# Side-chain chemistry at the interface of a minibinder and an mRNA interferase

A phenylalanine projects from a helix of the target, an mRNA interferase from Actinomycetota, giving an aromatic landmark to a site built from helices, strands and loops. An 82-residue helical minibinder is modelled against this surface. All structures and binding changes described here come from computation, not experiment.

Target sequence: MAGVQPVRVQRGHVWAVALDPTVANEQRGTRPCIVVSNDRFNALPIRQAIVVPLTTRERGFPHHIVVADDGGLNRQSWAMCEAVRAVSTQRFGRFVSTADEETLSTITEQVTLWLSDSG

Starting binder sequence: SEEEERLFAEFGKAYMEALSKKEKIERKVAEGGISEEELKKLGKEFMKAFKELMKKFKNLIKAGVSSEIMLIAKIMVRTIQN

Here is the predicted structure of the unmutated complex.
């Protein structure tokens, strides 16, 4: 009999996540976030995942990536790649959907560019 | 690789230590009543842990770990700094 299991997160999952405020904006409170960390990282016993929060506001930024998912998101959403962060998996609430691989690849590319363009 | 895994495990341990110190500061501030002296002491402890984290981060760079591991590590450091 399986007892209570830790939250199992996988790359591409969209979960409702309770975010701490870091700025008074859409990054605080509970909101959908897409998991971009890979299975190796997600399996580490540190209970962290790398996520990108989503917004329903279309701001037109090149680092806000439209999310294509399996339909669990009820409104068009954009991944705010500049808000990428590590979050405790204990803050994850309800599973929402799974993003398609093309969306994940685009988000990963934009996060990579965002973090490396200080040169 | 075995070296890459070892170095990332060391980085991860340093990350969790720094995170623990940061969360303690946040909790004490939220409780209110923390003295300037206690806050300075906790800040000093956090900075020591953060310096250790940055040493482990530089070790990942020097070893040329995979771009995927390097991206994860960069994001973790960024998270601590926020």
């Amino acid at each position: 009999m399986a007892g209570v299991q830790p939250v199992r997160v996988q790359r591409g999952h969209v979960w409702a996540v309770a975010l701490d405020p870091t700025v008074a904006n859409e990054q605080r409170g509970t909101r959908p976030c897409i998991v971009v960390s890979n299975d190796r990282f997600n399996a580490l016993p540190i209970r962290q995942a790398i996520v990108v929060p989503l917004t329903t506001r279309e701001r037109g930024f090149p680092h806000h990536i439209v999310v294509a998912d399996d339909g669990g998101l009820n409104r068009q959403s954009w991944a705010m790649c500049e808000a990428v962060r590590a979050v405790s998996t204990q803050r994850f609430g309800r599973f929402v959907s799974t993003a398609d691989e093309e969306t994940l690849s685009t988000i990963t590319e934009q996060v990579t560019l965002w973090l490396s363009d200080s040169g | 690789s075995e070296e890459e895994e070892r170095l990332f495990a060391e980085f991860g341990k340093a990350y969790m230590e720094a995170l623990s110190k940061k969360e303690k500061i946040e909790r004490k501030v939220a409780e209110g009543g923390i003295s300037e002296e206690e806050l300075k002491k906790l800040g000093k402890e956090f900075m020591k842990a953060f310096k250790e984290l940055m040493k482990k981060f530089k070790n990942l760079i020097k070893a040329g770990v995979s771009s995927e591991i390097m991206l994860i590590a960069k994001i973790m450091v960024r998270t601590i700094q926020n």

Initially, the binder's third helix supplies most of the interface. Its I72 and M76 meet target F41, while I75 rests against target I50, V84, R85 and L115. Around them, binder E68, R78 and T79 hydrogen bond to target N38, the E82 backbone and the A86 backbone, respectively. The first helix adds further packing and a salt bridge from binder E5 to target R40. Each variant is made from, and compared with, the baseline, meaning the best design so far.

## 1. L19->S and T79->M

Together, L19->S and T79->M are predicted to destabilize the complex severely. In the baseline, binder L19 grazes target Q48 from the first helix, while T79 lies against target A86 and hydrogen bonds to its backbone. The variant cannot be placed reliably. A longer side chain may fit poorly beside the target strand, but either substitution could be responsible.

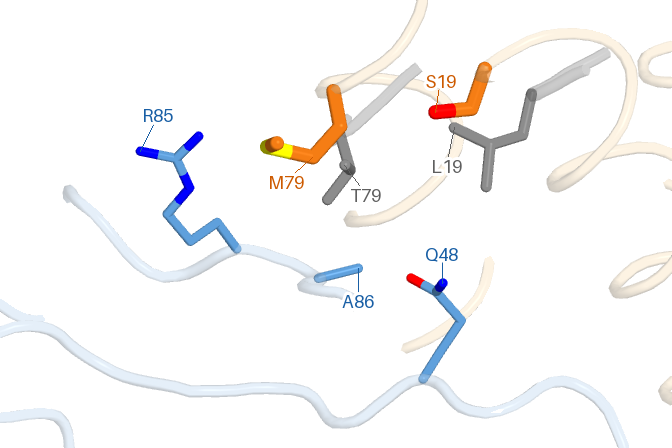
T79->M and L19->S near target Q48, R85 and A86, with old side chains in gray, new ones in orange and target residues in blue. Each close-up shows one of several predicted models, with close polar atoms joined by dashes; only those that persist from model to model count as bonds in the text.

## 2. I75->V and R78->A

The pair I75->V and R78->A is expected to hurt binding. Valine keeps the packing partners of binder I75, whereas alanine gives up the arginine's hydrogen bond to the target E82 backbone and its contact with target L115. This points to position 78, although the smaller valine may also pack less snugly.

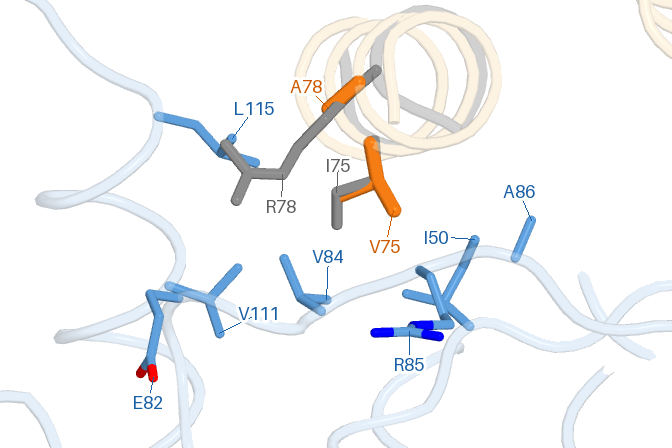
I75->V and R78->A with target I50, E82, V84, R85 and L115.

## 3. K74->Q and R78->W

For K74->Q with R78->W, the predicted effect is negative. Tryptophan still covers target L115, which the new glutamine brushes, but the bond to the target E82 backbone disappears. Binder Y15 gains a hydrogen bond to target Q48 and binder I75 reaches target V111, apparently without compensating.

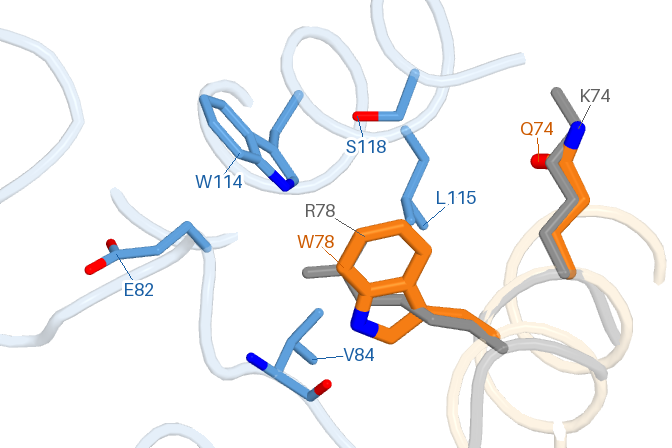
R78->W and K74->Q with target E82, W114 and L115.

## 4. G64->K and R78->M

Combining G64->K with R78->M is predicted to diminish binding. Binder position 64 lies in a loop and makes no lasting target contact in either form. Methionine preserves packing against target L115 but cannot donate a hydrogen bond to the E82 backbone, suggesting that nonpolar contact alone does not replace arginine.

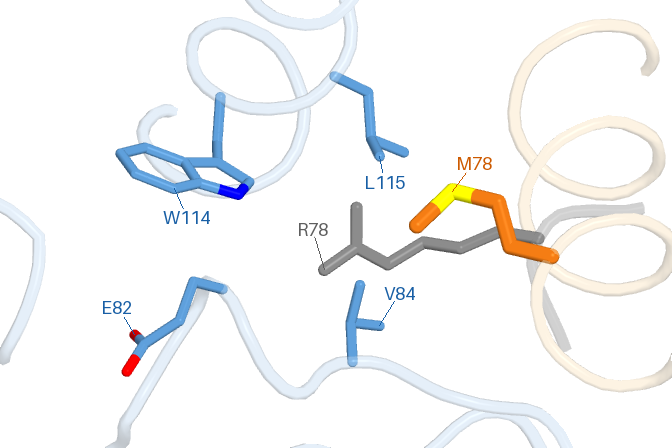
R78->M with target E82, V84, W114 and L115.

## 5. L19->K and K40->E

The substitutions L19->K and K40->E are predicted to be highly damaging. Binder L19 only skims target Q48, and binder K40, on the second helix, has no persistent target partner. No dependable arrangement emerges for the variant, and these sparse contacts do not explain why.

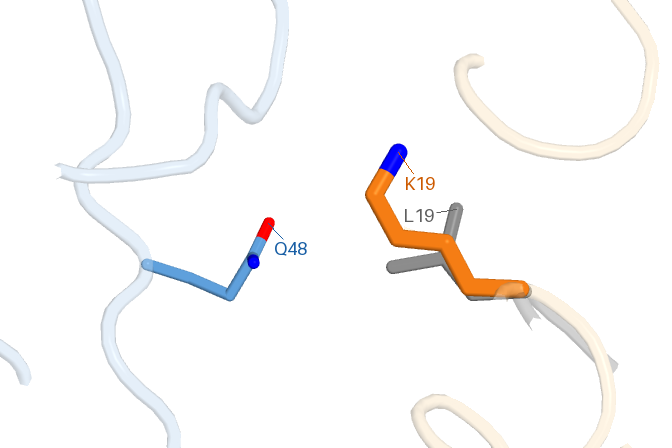
L19->K beside target Q48.

## 6. L71->H and R78->I

With L71->H and R78->I, binding is predicted to diminish sharply. Binder L71 lightly touches target T108, V111, T112 and L115, and the variant's placement is too uncertain to assign new contacts. Histidine may suit that helical face poorly, while isoleucine cannot reproduce the arginine's hydrogen bond.

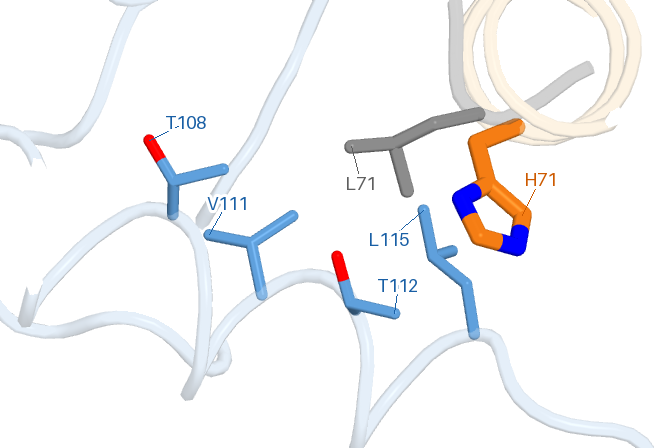
L71->H facing target T108, V111, T112 and L115.

## 7. I72->T and T79->Y

Introducing I72->T and T79->Y is expected to hurt greatly, so the starting design remains the baseline. Binder I72 ordinarily nestles against target F41 and I50, and T79 against target A86. With no trustworthy model of the variant, lost hydrophobic packing and crowding by tyrosine are only plausible explanations.

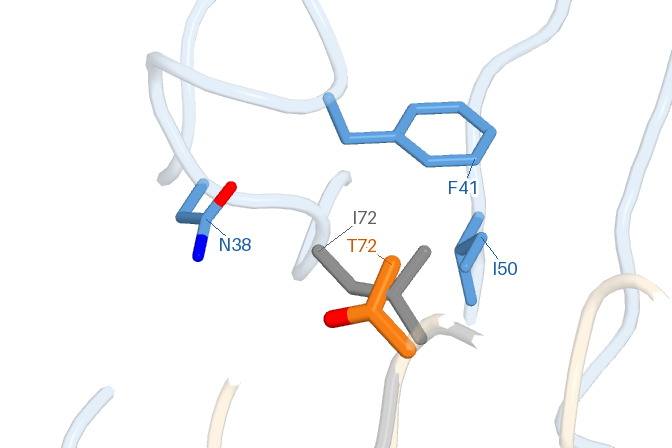
I72->T near target N38, F41 and I50.

## 8. E68->Y and R78->Y

E68->Y and R78->Y are predicted to stabilize the complex substantially, and both enter the baseline. Binder Y68 retains the glutamate's interactions with target N38 and adds a hydrogen bond to its backbone. Binder Y78 keeps the arginine's links to target E82 and L115, adding packing against V84 and a hydrogen bond to W114. Binder I75 also reaches target V111.

Tyrosine seems suited to position 78 because its ring covers nonpolar surface while its hydroxyl can both donate and accept hydrogen bonds. The gain nevertheless belongs to the pair.

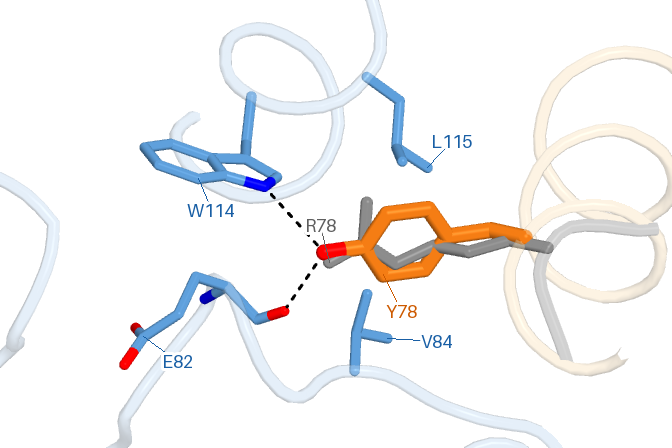
R78->Y with target E82, V84, W114 and L115.

## 9. F8->I and Y68->Q

The predicted effect of F8->I with Y68->Q is strongly negative. On the first helix, isoleucine loses the phenylalanine's packing against target F41 and L44. Glutamine merely grazes target N38 and R40, without the tyrosine's hydrogen bonds. Both losses affect the same stretch of the target and may compound each other.

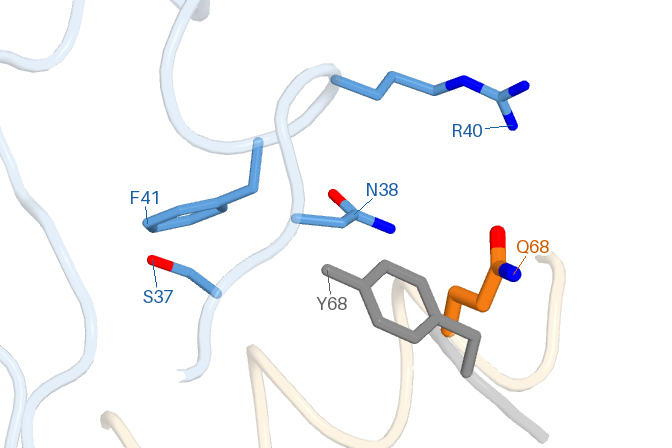
Y68->Q near target S37, N38, R40 and F41.

## 10. G12->L and E26->L

G12->L and E26->L, both on the first helix, are predicted to boost binding and are carried forward. Binder L12 reaches target I46, where glycine offered no side chain. L26 removes a negative charge near target D20 and lightly touches target V23. Meanwhile, binder Y15 trades packing against target Q48 for a hydrogen bond. Added nonpolar contact and relieved repulsion could each contribute.

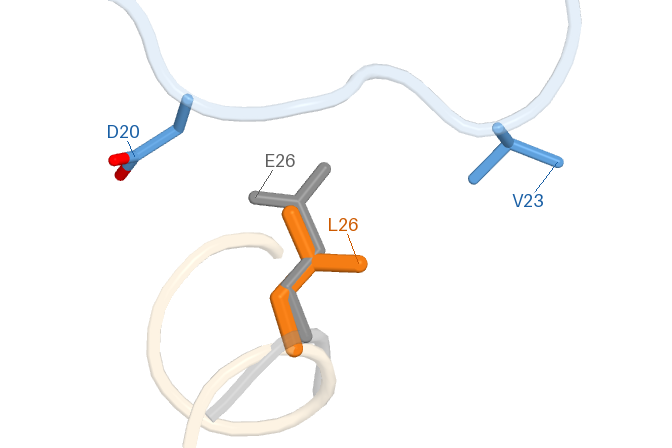
E26->L near target D20 and V23.

## 11. Y68->L and Y78->A

Making Y68->L and Y78->A is predicted to destabilize the complex. Leucine has only marginal contact with target N38, and alanine no longer engages target E82, V84, W114 or L115. Smaller adjustments, including binder L71 settling against target L115, apparently cannot offset the lost hydrogen bonds and packing.

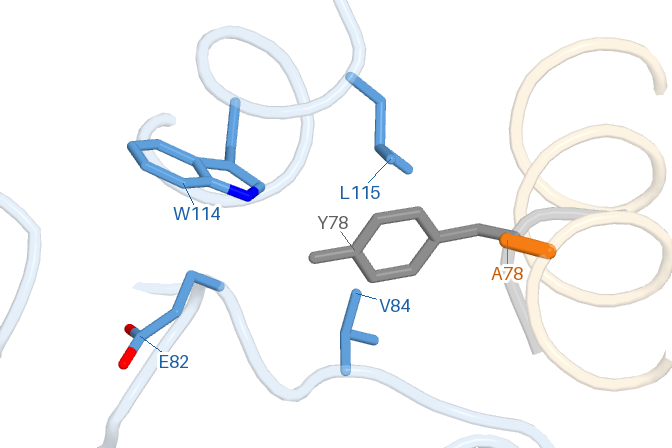
Y78->A with target E82, V84, W114 and L115.

## 12. E23->G and Y78->F

E23->G with Y78->F is expected to hurt considerably. Lacking the hydroxyl, phenylalanine bonds to neither target E82 nor W114 and only brushes V84, suggesting that the hydroxyl also helps seat the ring. Glycine removes a faint contact with target R91 and may additionally loosen the binder's first helix.

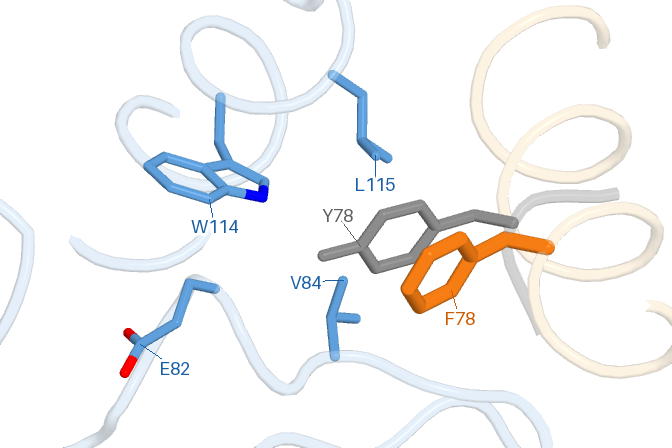
Y78->F with target E82, V84, W114 and L115.

## 13. M16->Y and I75->L

M16->Y and I75->L are predicted to be severely damaging. In the baseline, binder M16 lies against target I46 and Q48, and I75 occupies the patch between target strand residues I50 and V84 and helix residues V111 and L115. The variant has no reliable bound arrangement. Leucine's different branching or tyrosine's bulk might disrupt a close fit.

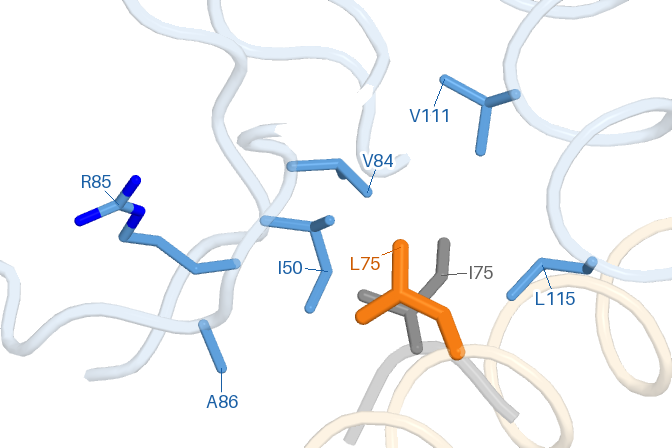
I75->L among target I50, V84, R85, V111 and L115.

## 14. L71->Q and Y78->W

Pairing L71->Q with Y78->W is predicted to diminish binding markedly. Glutamine turns a light contact into a hydrogen bond with target T112, and tryptophan bonds to the target V84 backbone. However, the tyrosine's interactions vanish, and binder I75 loses target V111. The new hydrogen bonds seem a poor exchange for that network.

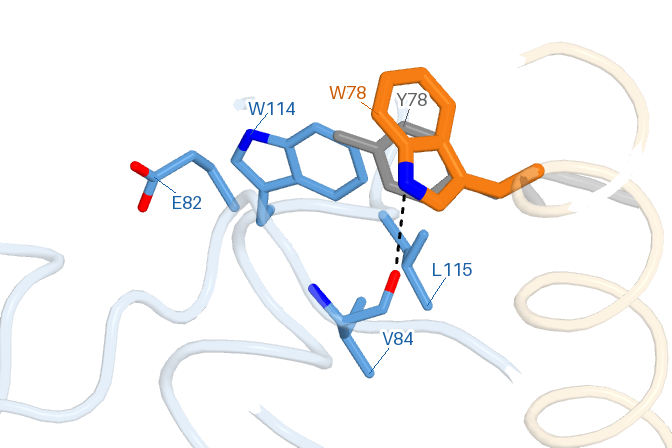
Y78->W with target E82, V84, W114 and L115.

## 15. K44->E and N59->K

K44->E and N59->K are predicted to be tolerated, with essentially no change, and are not adopted. Neither of these second-helix positions engages the target steadily before or after substitution, which probably accounts for the neutral result.

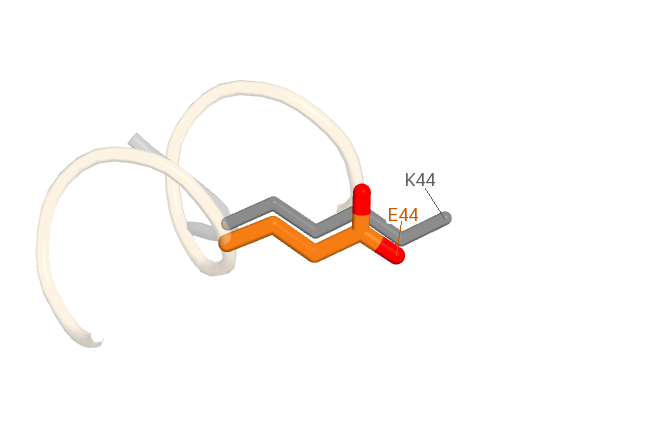
K44->E, with no target residue near enough to be drawn.

## 16. L26->I and T79->W

L26->I and T79->W have a large negative predicted effect. Like threonine, tryptophan contacts target R85 and hydrogen bonds to the A86 backbone. Isoleucine loses a slight contact with target V23, and binder Y15 loses its bond to target Q48. These differences hardly explain so large a penalty, though accommodating the bulky ring may shift the binder.

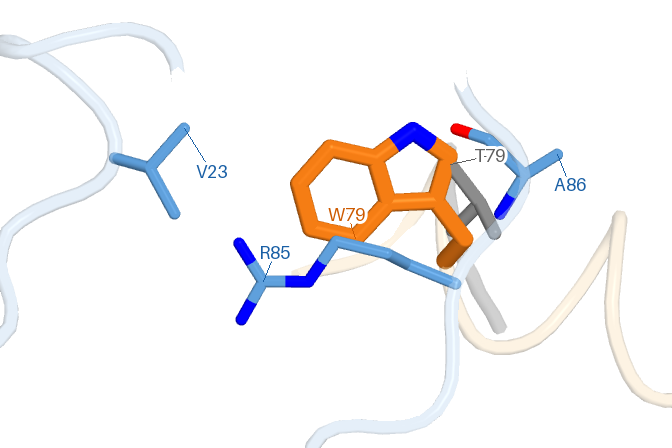
T79->W near target V23, R85 and A86.

## 17. M16->E and Y78->I

The combination of M16->E and Y78->I is predicted to destabilize the complex greatly. Glutamate loses contact with target Q48 and puts a charge against nonpolar target I46. Isoleucine reduces the tyrosine's network to a glancing contact with target L115. Binder Y15 also loses its hydrogen bond, so both interface helices may share the cost.

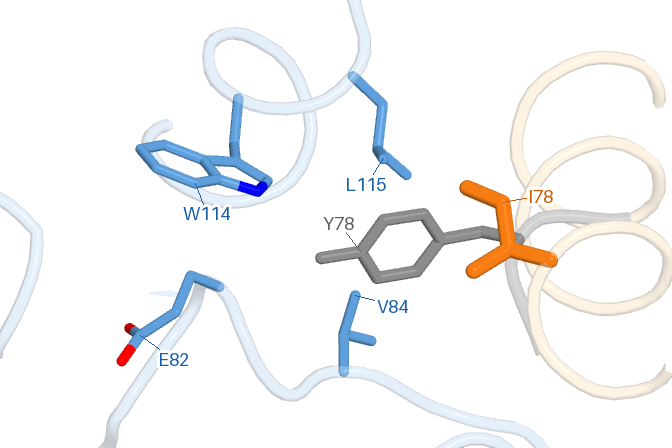
Y78->I with target E82, V84, W114 and L115.

## 18. Y68->E and M76->L

Y68->E and M76->L are predicted to be advantageous, and both join the baseline. The restored glutamate hydrogen bonds to target N38 without the tyrosine's packing or backbone bond, while leucine takes over methionine's contact with target F41. Binder Y15 regains packing against target Q48 as binder M16 loses it, and binder F8 leaves target F41.

The contacts do not readily explain the gain, although the less flexible leucine may cost less to immobilize. Tyrosine at position 68 appears dispensable in this setting.

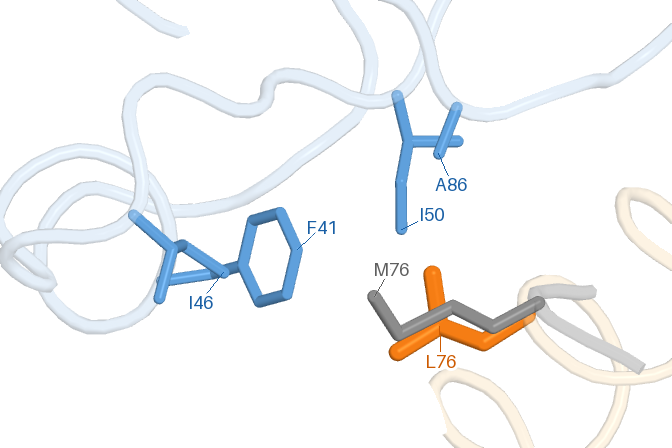
M76->L near target F41, I46, I50 and A86.

## 19. L71->V and Y78->F

L71->V together with Y78->F is expected to hurt, leaving the baseline unchanged. The shorter valine only skims target T112, against which leucine packed. Phenylalanine holds no persistent target contact, and binder I75 loses target V111, again consistent with a role for the tyrosine hydroxyl.

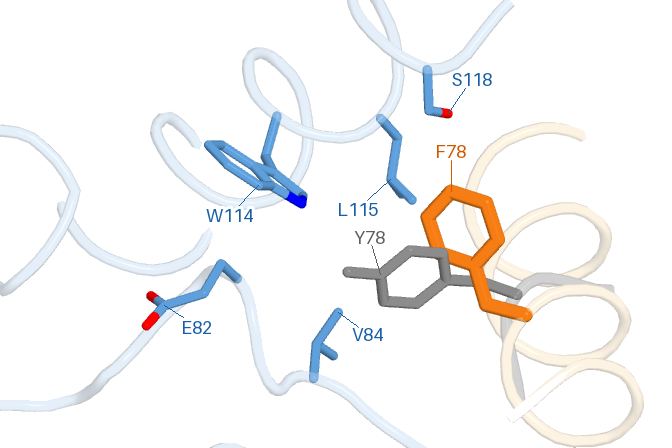
Y78->F with target E82, V84, W114, L115 and S118.

## The resulting design and the target's preferences

Variant 18 is the best design overall and is predicted to bind far better than the starting sequence. It carries G12->L, E26->L, M76->L and R78->Y, with position 68 returned to glutamate.

Final binder sequence: SEEEERLFAEFLKAYMEALSKKEKILRKVAEGGISEEELKKLGKEFMKAFKELMKKFKNLIKAGVSSEIMLIAKILVYTIQN

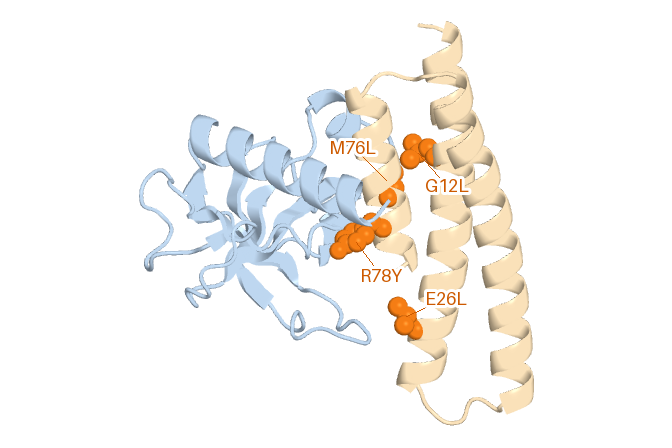
The whole final complex, with the target in pale blue, the binder in pale orange and side chains that differ from the start as orange spheres.

The predictions favor an interface carried by the binder's third helix, with an aliphatic center: I72 and L76 against target F41, L71 against target T112, and I75 among target I50, V84, R85, V111 and L115. Around it, they favor a hydrogen-bonding glutamate or tyrosine at binder position 68, a compact threonine at 79, and especially tyrosine at 78, which combines packing with bonds to the target E82 backbone and W114. On the first helix, they favor Y15 beside target Q48, M16 beside target I46, and leucines at 12 and 26, although neither leucine is a steady contact in the final model.

Because substitutions came in pairs, single-position preferences remain inferences. With that caution, the predictions argue against removing the hydroxyl at binder position 78, enlarging 79, reshaping I75, replacing L19, or putting polar side chains at 16, 71 and 72.